# A nanobody against the tRNA-binding domain of methionine--tRNA ligase

The target is the tRNA-binding domain of methionine--tRNA ligase from Methanothrix thermoacetophila. The site combines a loop rich in charged residues, a hydrophobic patch of strands and loops, and a turn flanked by alanines and aspartates.

Target sequence: QFKALDLRVGTVLEAERIKGSDKLLRLIVDIGEKRQIVAGIAKMYKPEELVGRQVVVVANLEPVKIFGVESRGMLLAADINGDAVLLKPDKEVPAGCGIR

The binder is a 124-residue nanobody with this starting sequence: EVQLVESGGGLVQPGGSLRLSCAASGFNFDDYDMSWVRQAPGKGLEWVAVIGSKGGYADYVDSVKGRFTISRDNAKKSLYLQMNSLRAEDTAVYYCARLDYRYFPPGLNAIDVRGQGTLVTVSS

The two are predicted to dock like this:
């Protein structure tokens, strides 16, 4: 089952709030290619602190388009009492590295 | 204890209108984005519309734009879907859904609570 997930390290290139939303950010993430990801992390993270940050991406989800914005993946996070804390590599690695 | 209860479905002719309601209880309604999703006979779930927790934004699947309007009344803890110009392809069970995007992108996987549904049949 684990091998069914395509997990990659990504580097956040751009981040912005989605207009009118207090929950959603639009990210452009480099996973060896650029991916647009929409994530509900605005409570825990401001856009400016995300740029340049590495994250863990599930890259093989079906695209979804809501609010006129397409999302082609999701970010992995630790759940601390309902607060999502993003996962990242311990050391910096090339964008697009696989995860085992 | 979290509950979503849909109502307002029924039989209607093409071109007709219905208004669906959803009563929410057991949680702080005005903290959550909400959605209507539907399941046509023999088909999977399809998202229909979404509205922000404060009502500041809404969006719709292309097939219902201009015909359906999602709204909410946070004081009454209620979600609504006004459906106009109904077509046969709108026939489905309609579900009220609470969304949580902390872990999943917007879409069907972000549904963390769903009601039992209300049937809308559009037929001559």
């Amino acid at each position: 089952q684990f091998k069914a997930l395509d997990l990659r390290v990504g580097t956040v290139l751009e981040a912005e709030r989605i207009k009118g939303s207090d929950k959603l950010l639009r990210l452009i993430v480099d996973i060896g290619e650029k991916r647009q990801i929409v994530a509900g992390i605005a409570k825990m993270y401001k856009p400016e602190e995300l740029v340049g940050r590495q994250v863990v991406v599930v890259a093989n989800l079906e695209p979804v388009k809501i609010f006129g914005v397409e999302s082609r993946g999701m970010l992995l996070a630790a759940d601390i009492n309902g607060d999502a804390v993003l996962l990242k590599p311990d050391k910096e690695v090339p964008a697009g590295c696989g995860i085992r | 204890e979290v509950q979503l209860v849909e109502s307002g479905g029924g039989l209607v002719q093409p071109g007709g209108s219905l208004r669906l309601s959803c009563a929410a209880s057991g949680f702080n309604f005005d903290d959550y984005d909400m959605s209507w999703v539907r399941q046509a006979p023999g088909k999977g779930l399809e998202w229909v519309a979404v509205i922000g927790s404060k009502g500041g934004y809404a969006d719709y699947v292309d097939s219902v734009k201009g015909r359906f309007t999602i709204s909410r009344d946070n004081a009454k803890k209620s979600l609504y879907l006004q459906m106009n110009s109904l077509r046969a392809e709108d026939t489905a069970v309609y579900y009220c859904a609470r969304l949580d995007y902390r872990y999943f992108p917007p879409g069907l996987n972000a549904i963390d609570v769903r009601g039992q549904g209300t049937l809308v049949t559009v037929s001559s």

Every structure here is predicted, and every effect on binding comes from a model's assessment of the interface, not from measurement. Numbering runs sequentially along each chain and follows no antibody scheme. Each step makes substitutions in the working design, the best variant so far, and is compared with it.

## The charged loop and the turn

Step 1 combines D31W, V50L and Y101H. Binder D31, in CDR1, makes a backbone hydrogen bond to target K23, and V50, in CDR2, rests on target I66 and F67. Y101, in CDR3, lies against target K23 and L24 and shares a backbone hydrogen bond with G40. Computed binding goes down sharply. The model cannot place the variant reliably, so contacts offer no explanation.

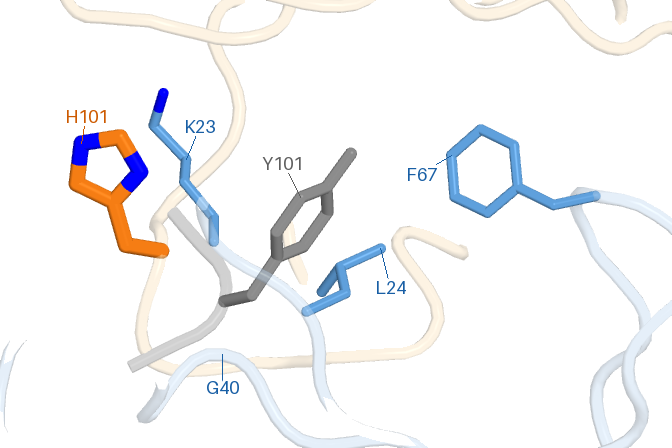
Y101H laid onto the earlier pose near target K23, L24 and G40, with the old side chain gray, the new one orange and target residues blue. Dashes in these pictures mark polar contacts in a single prediction; the text counts only contacts that most of the models share.

Step 2 makes D31Q, Y101L and Y103L. Binder D31 and Y101 both meet target K23, while Y103 hydrogen-bonds to target D79 and leans on D79 and A84. The variant is inferior by the score, and its pose is uncertain. Leucines may cover less surface than the rings they replace.

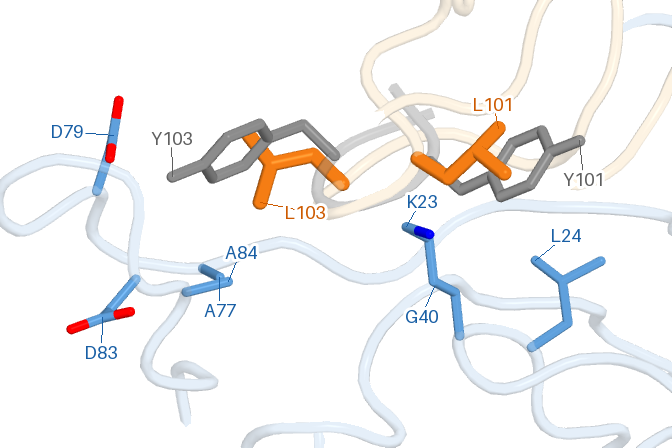
Y103L and Y101L near target K23, L24, D79 and A84.

Step 3 pairs Y57W with Y103F. Binder Y57 lies over target G20, S21 and F67, and Y103 bonds to target D79. Computed binding goes up, and this becomes the working design. W57 keeps the old contacts and adds a hydrogen bond to the G20 backbone. F103 gives up its hydrogen bond but now touches target A77 and G82 as well as D79 and A84. A ring without a hydroxyl may suit these mostly small neighbours, though either substitution could account for the gain.

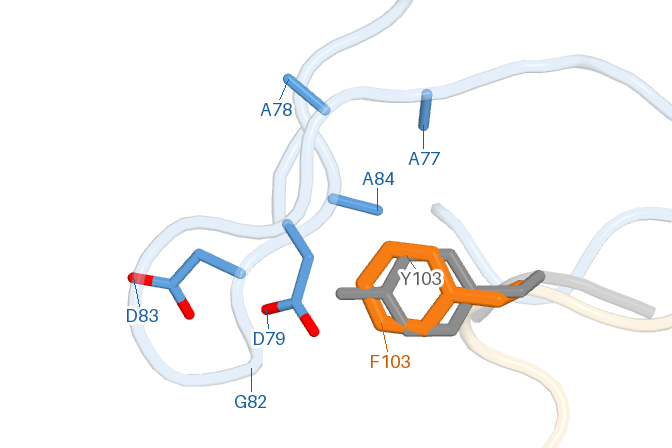
Y103F among target A77, D79, G82 and A84.

Step 4 introduces D33L and R102S. Binder D33 forms a salt bridge with target K23 while sitting near the like charge of D22. Binder R102 rests on target G82 and hydrogen-bonds to its backbone. The result is a large predicted loss, with no dependable pose. Losing these polar interactions may cost more than relieving the repulsion repays.

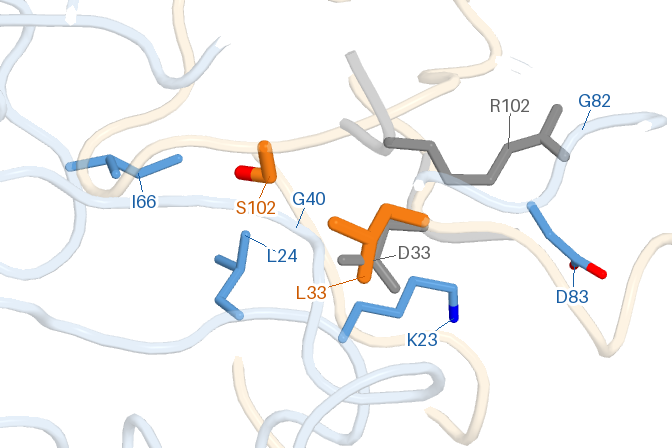
R102S and D33L laid onto the earlier pose, with target K23, G82 and D83.

## CDR3 and the hydrophobic patch

Step 5 makes R102H and P106W. Binder R102 holds the backbone of target G82, and P106 sits against target L24, V38 and I66. By the model, the variant is far less likely to bind. Its placement is unresolved, but histidine may lack the reach of arginine, and tryptophan may reshape the loop.

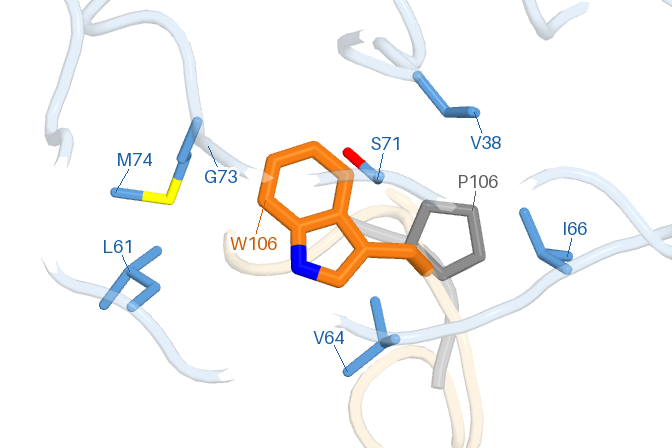
P106W near target V38, V64 and I66.

Step 6 combines R102S, P105V and P106Y. Alongside the G82 contact, this alters the binder's proline pair, of which P105 touches target M74 and P106 touches L24, V38 and I66. Computed binding goes down steeply, and no trustworthy pose emerges. Proline restricts the backbone, so the loop may loosen, but the missing arginine could equally be responsible.

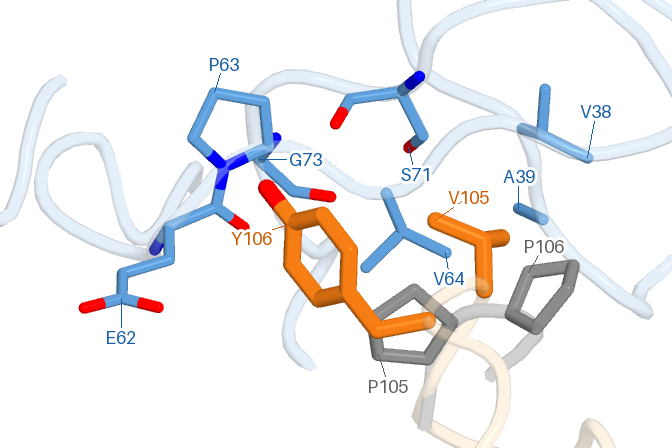
P106Y and P105V laid onto the earlier pose, with target V38, V64 and S71.

Step 7 pairs F104W with G107F. Binder F104 contacts target M74, and G107 just grazes target V64. The pair is expected to hurt greatly. The model settles on no clear arrangement, so crowding by the larger side chains is only a possibility.

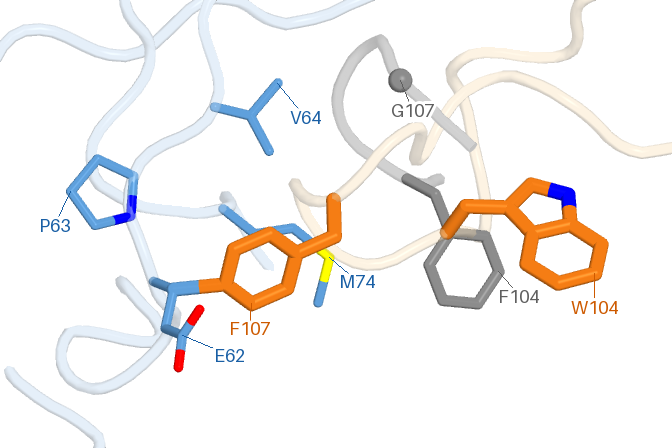
F104W and G107F near target P63, V64 and M74.

Step 8 makes W57I, P105V and P106F. Binder W57 bonds to target G20 and covers S21 and F67, while the prolines meet target M74, L24, V38 and I66. This is a predicted gain, and all three substitutions carry forward. I57 touches G20 and F67, V105 keeps M74, and F106 retains only I66. Binder S53 switches its hydrogen bond from target K23 to D22, and both the D33 salt bridge and the Y101 backbone bond disappear. These contacts do not explain the gain, but they suggest that the lost bonds are dispensable.

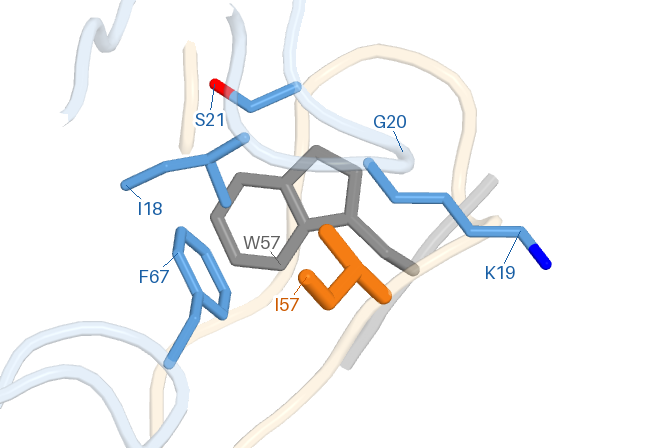
W57I beside target K19, G20, S21 and F67.

## CDR1 and CDR3 across the site

Step 9 introduces Y101T and R102S. Binder Y101 lies on target K23 and L24, and R102 on target G82. The variant is far inferior by the score. T101 only brushes K23 and G40, while S102 keeps a hydrogen bond to G82 but loses the packing. Surface coverage, beyond hydrogen bonding alone, probably matters here.

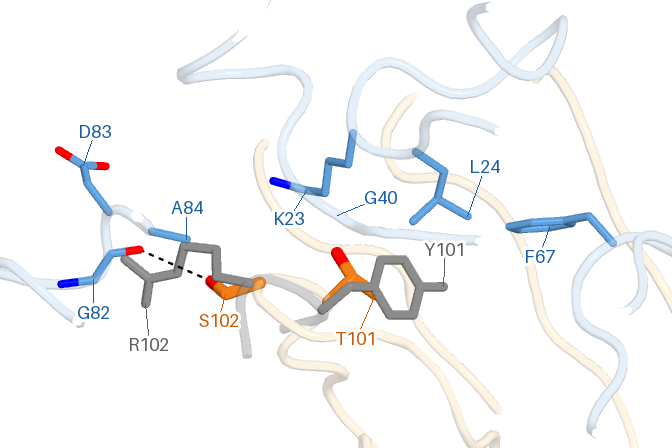
R102S and Y101T with target K23, L24, G40 and G82.

Step 10 makes D31N and F104Y. Binder D31 has its backbone bond to target K23, and F104 now only skims target M74. Computed binding is about unchanged, and the working design stays. N31 keeps the bond, as a backbone interaction allows, and Y104 finds no lasting contact. Both positions seem to tolerate a conservative change.

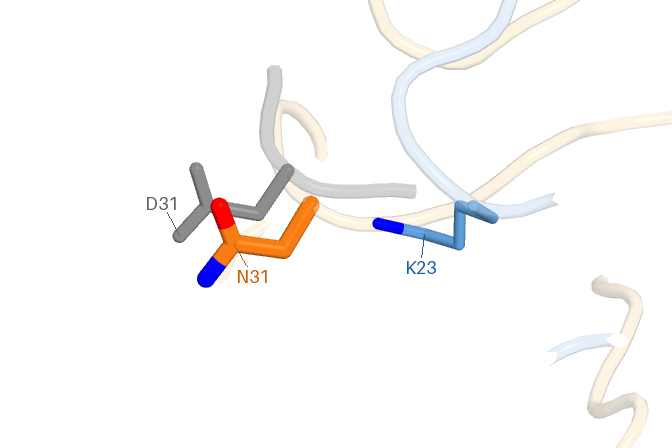
D31N beside target K23.

Step 11 combines V105P, F106P and N109H. Binder V105 touches target M74, F106 touches target I66, and N109 has no stable partner on the target. Computed binding goes up greatly, making this the working design. P105 reaches L61 as well as M74, and P106 fits against V38, V64 and I66, while H109 makes no consistent contact. Elsewhere, binder D33 bonds to target S21, S53 returns to K23, and I57 trades F67 for K19. The prolines plausibly stiffen the loop in a shape that matches the patch, although a contribution from H109 cannot be excluded.

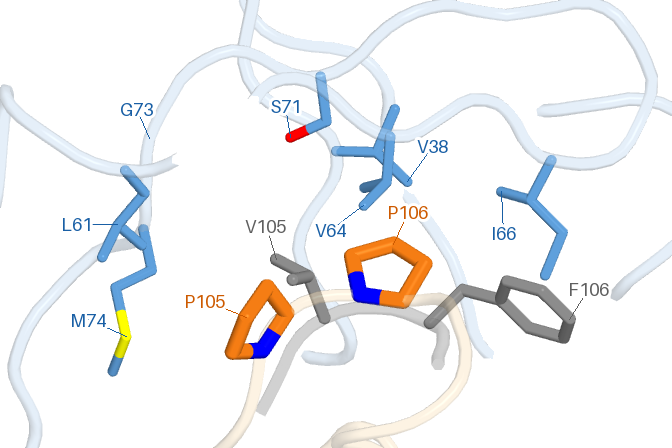
F106P and V105P against target V38, L61, V64, I66 and M74.

## CDR2 and CDR3 against the target's loops and strands

Step 12 makes D31Y, G52S and R102F. Binder D31 bonds to target K23, G52 lightly touches target G20 and F67, and R102 bonds to target G82. The predicted loss is large. Y31 adds packing on K23, and S52 bonds to the G20 backbone. F102 leaves G82 for D79, D83 and A84, and the contacts of binder D33, S53 and I57 gained in step 11 are undone. Phenylalanine may be a poor replacement for a positive hydrogen-bond donor beside this acidic turn.

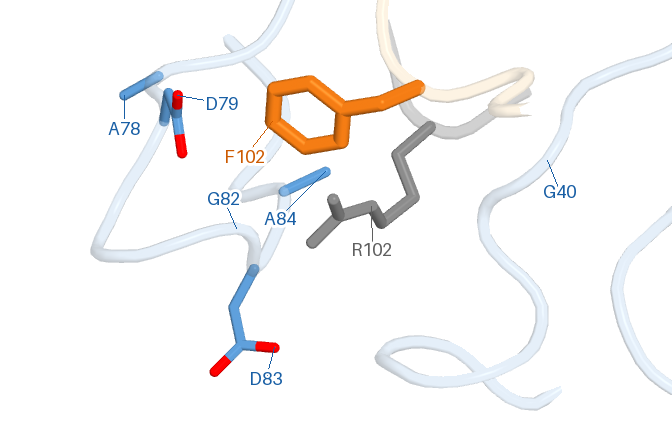
R102F near target D79, G82, D83 and A84.

Step 13 pairs S53R with D59L. Binder S53 hydrogen-bonds to target K23, while D59 rests on target F67 and bonds to the backbone of F67 and G68. The model rates the variant much less likely to bind and gives it no reliable pose. Leucine's side chain cannot accept hydrogen bonds, and arginine may repel K23, so either could be at fault.

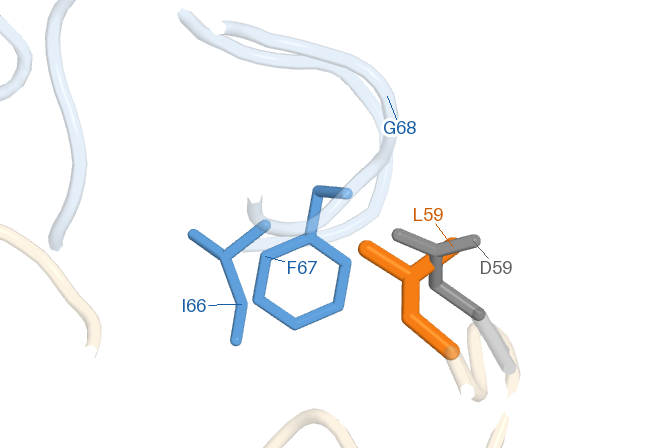
D59L beside target I66, F67 and G68.

Step 14 combines I57V, P106I and H109G. Binder I57 meets target K19 and G20, P106 meets target V38, V64 and I66, and H109 has no regular contact. Computed binding goes down. V57 exchanges K19 for F67, I106 keeps the same partners, and G109 remains unengaged. The contacts explain little, though a more flexible CDR3 is one possible cause.

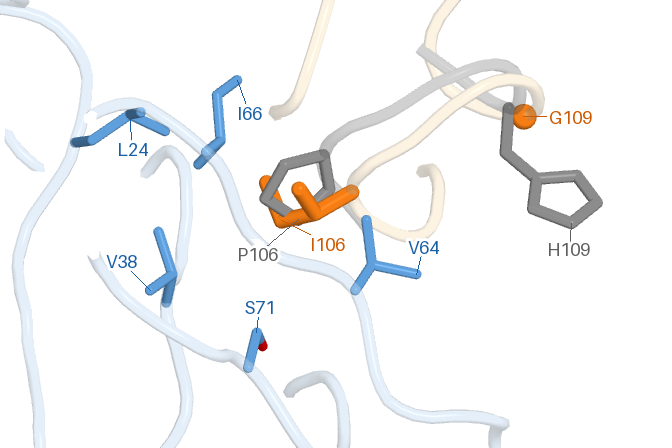
P106I and H109G with target V38, V64 and I66.

Step 15 introduces Y101L, R102Y and F103Y. Binder Y101 covers target K23, L24 and I66, R102 holds target G82, and F103 spans target A77, D79, G82 and A84. Together they are expected to hurt badly. L101 loses K23, and Y102 touches G40, G82 and A84 without the hydrogen bond. Y103 bonds to D79 but leaves its other neighbours, and contacts at the charged loop rearrange as in step 12. The new bond apparently does not compensate for what is lost.

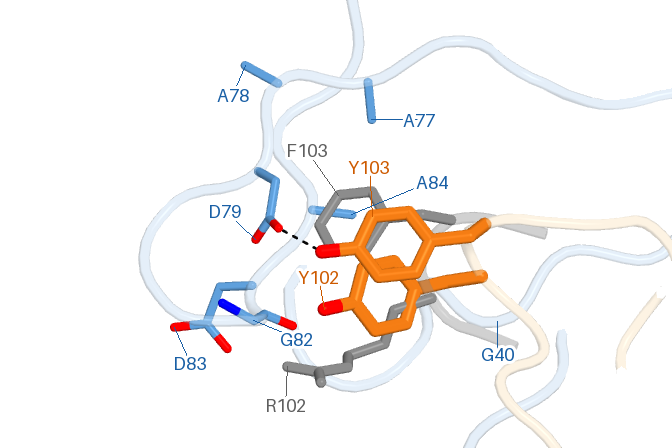
R102Y and F103Y near target G40, A77, D79, G82 and A84.

Step 16 makes G52S, I57Y and P106N. Binder G52 grazes target G20 and F67, I57 lies on target K19 and G20, and P106 sits on the hydrophobic patch. By the score, the variant is markedly inferior. S52 scarcely reaches G20, Y57 covers G20 and F67, and N106 keeps only V64. Some starting contacts return, including the D33 salt bridge, but binder V50 loses target I66 and D59 loses its bond to F67. A polar amide probably suits the patch poorly.

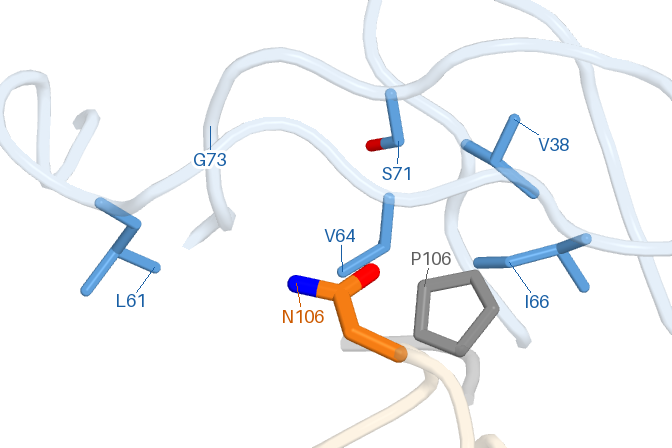
P106N near target V38, V64 and I66.

Step 17 combines I51N, D59Y and F103Y. Binder I51 is in marginal contact with target F67, D59 bonds to the backbone of target F67 and G68, and F103 lies across the turn. Computed binding goes down a long way. N51 stays marginal, Y59 touches F67 and G68 without bonding, and Y103 contacts only D79. Binder R102 also loses its bond to G82, and V50 loses I66. The missing bonds to the target's backbone are a plausible cause.

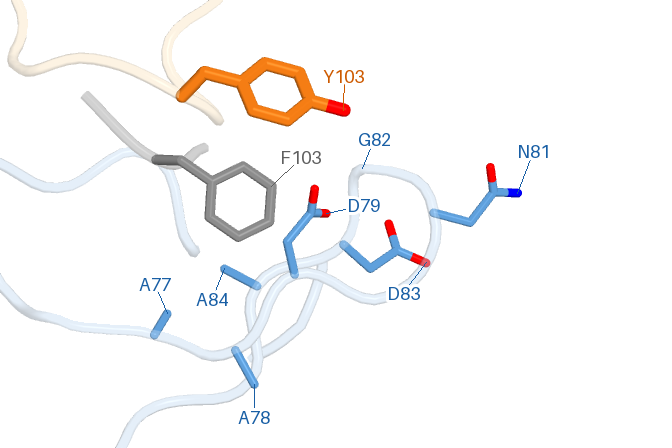
F103Y beside target A77, D79, G82 and A84.

Step 18 makes I57V, F103Y and P106I. Binder I57 touches target K19 and G20, F103 covers the turn, and P106 meets target V38, V64 and I66. The outcome is a heavy predicted loss. V57 keeps only G20, I106 adds S71, and Y103 trades its packing for a hydrogen bond to D79. Step 14 shares I57V and P106I and loses less, which points toward the tyrosine, although the two variants also differ at position 109.

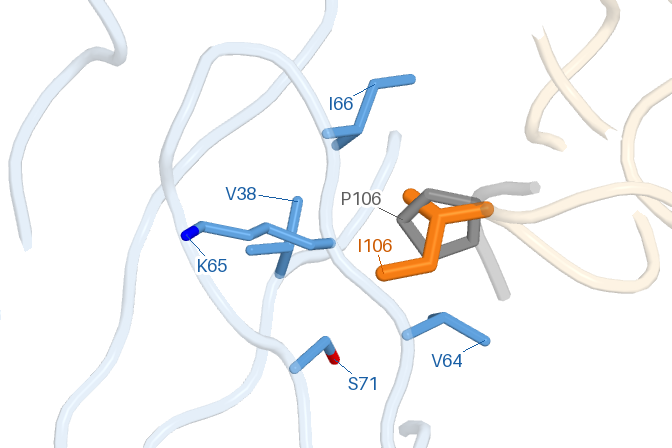
P106I among target V38, V64, I66 and S71.

## What the target wants

The best design overall comes from step 11. It differs from the start by Y57I, Y103F and N109H, is far superior by the score, and has a confidently predicted interface.

Its sequence: EVQLVESGGGLVQPGGSLRLSCAASGFNFDDYDMSWVRQAPGKGLEWVAVIGSKGGIADYVDSVKGRFTISRDNAKKSLYLQMNSLRAEDTAVYYCARLDYRFFPPGLHAIDVRGQGTLVTVSS

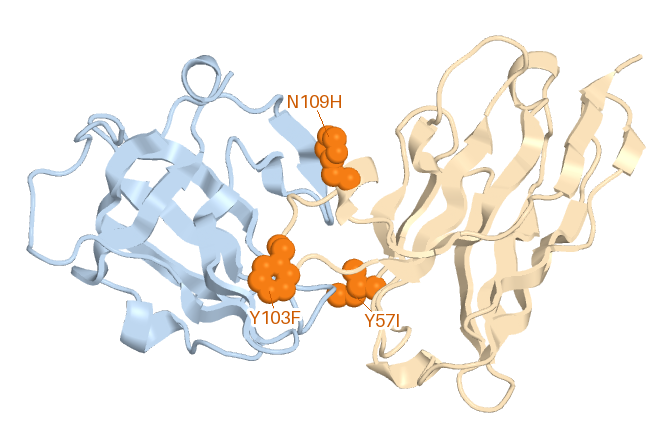
The whole final complex, with the target pale blue, the binder pale orange and side chains that differ from the start as orange spheres.

The predictions favor a CDR3 that spans the site. Binder Y101 lays a broad ring over target K23, L24 and I66, R102 supplies a long hydrogen-bond donor for the G82 backbone, and F103 puts a nonpolar ring against A77, D79, G82 and A84. Compact, rigid prolines at binder positions 105 and 106 cover target V38, L61, V64, I66 and M74.

In CDR2, they favor aliphatic side chains at 50 and 57, a small polar S53 beside target K23, and an acceptor at 59 for the backbone of target F67 and G68. In CDR1, binder D33 offers a polar partner to target S21, while position 31 acts through a backbone bond.

Because substitutions always come in groups, preferences at single positions remain inferences. With that caution, the predictions argue against shrinking binder Y101, replacing R102 or D59, adding a hydroxyl to F103, or putting a polar side chain at 106.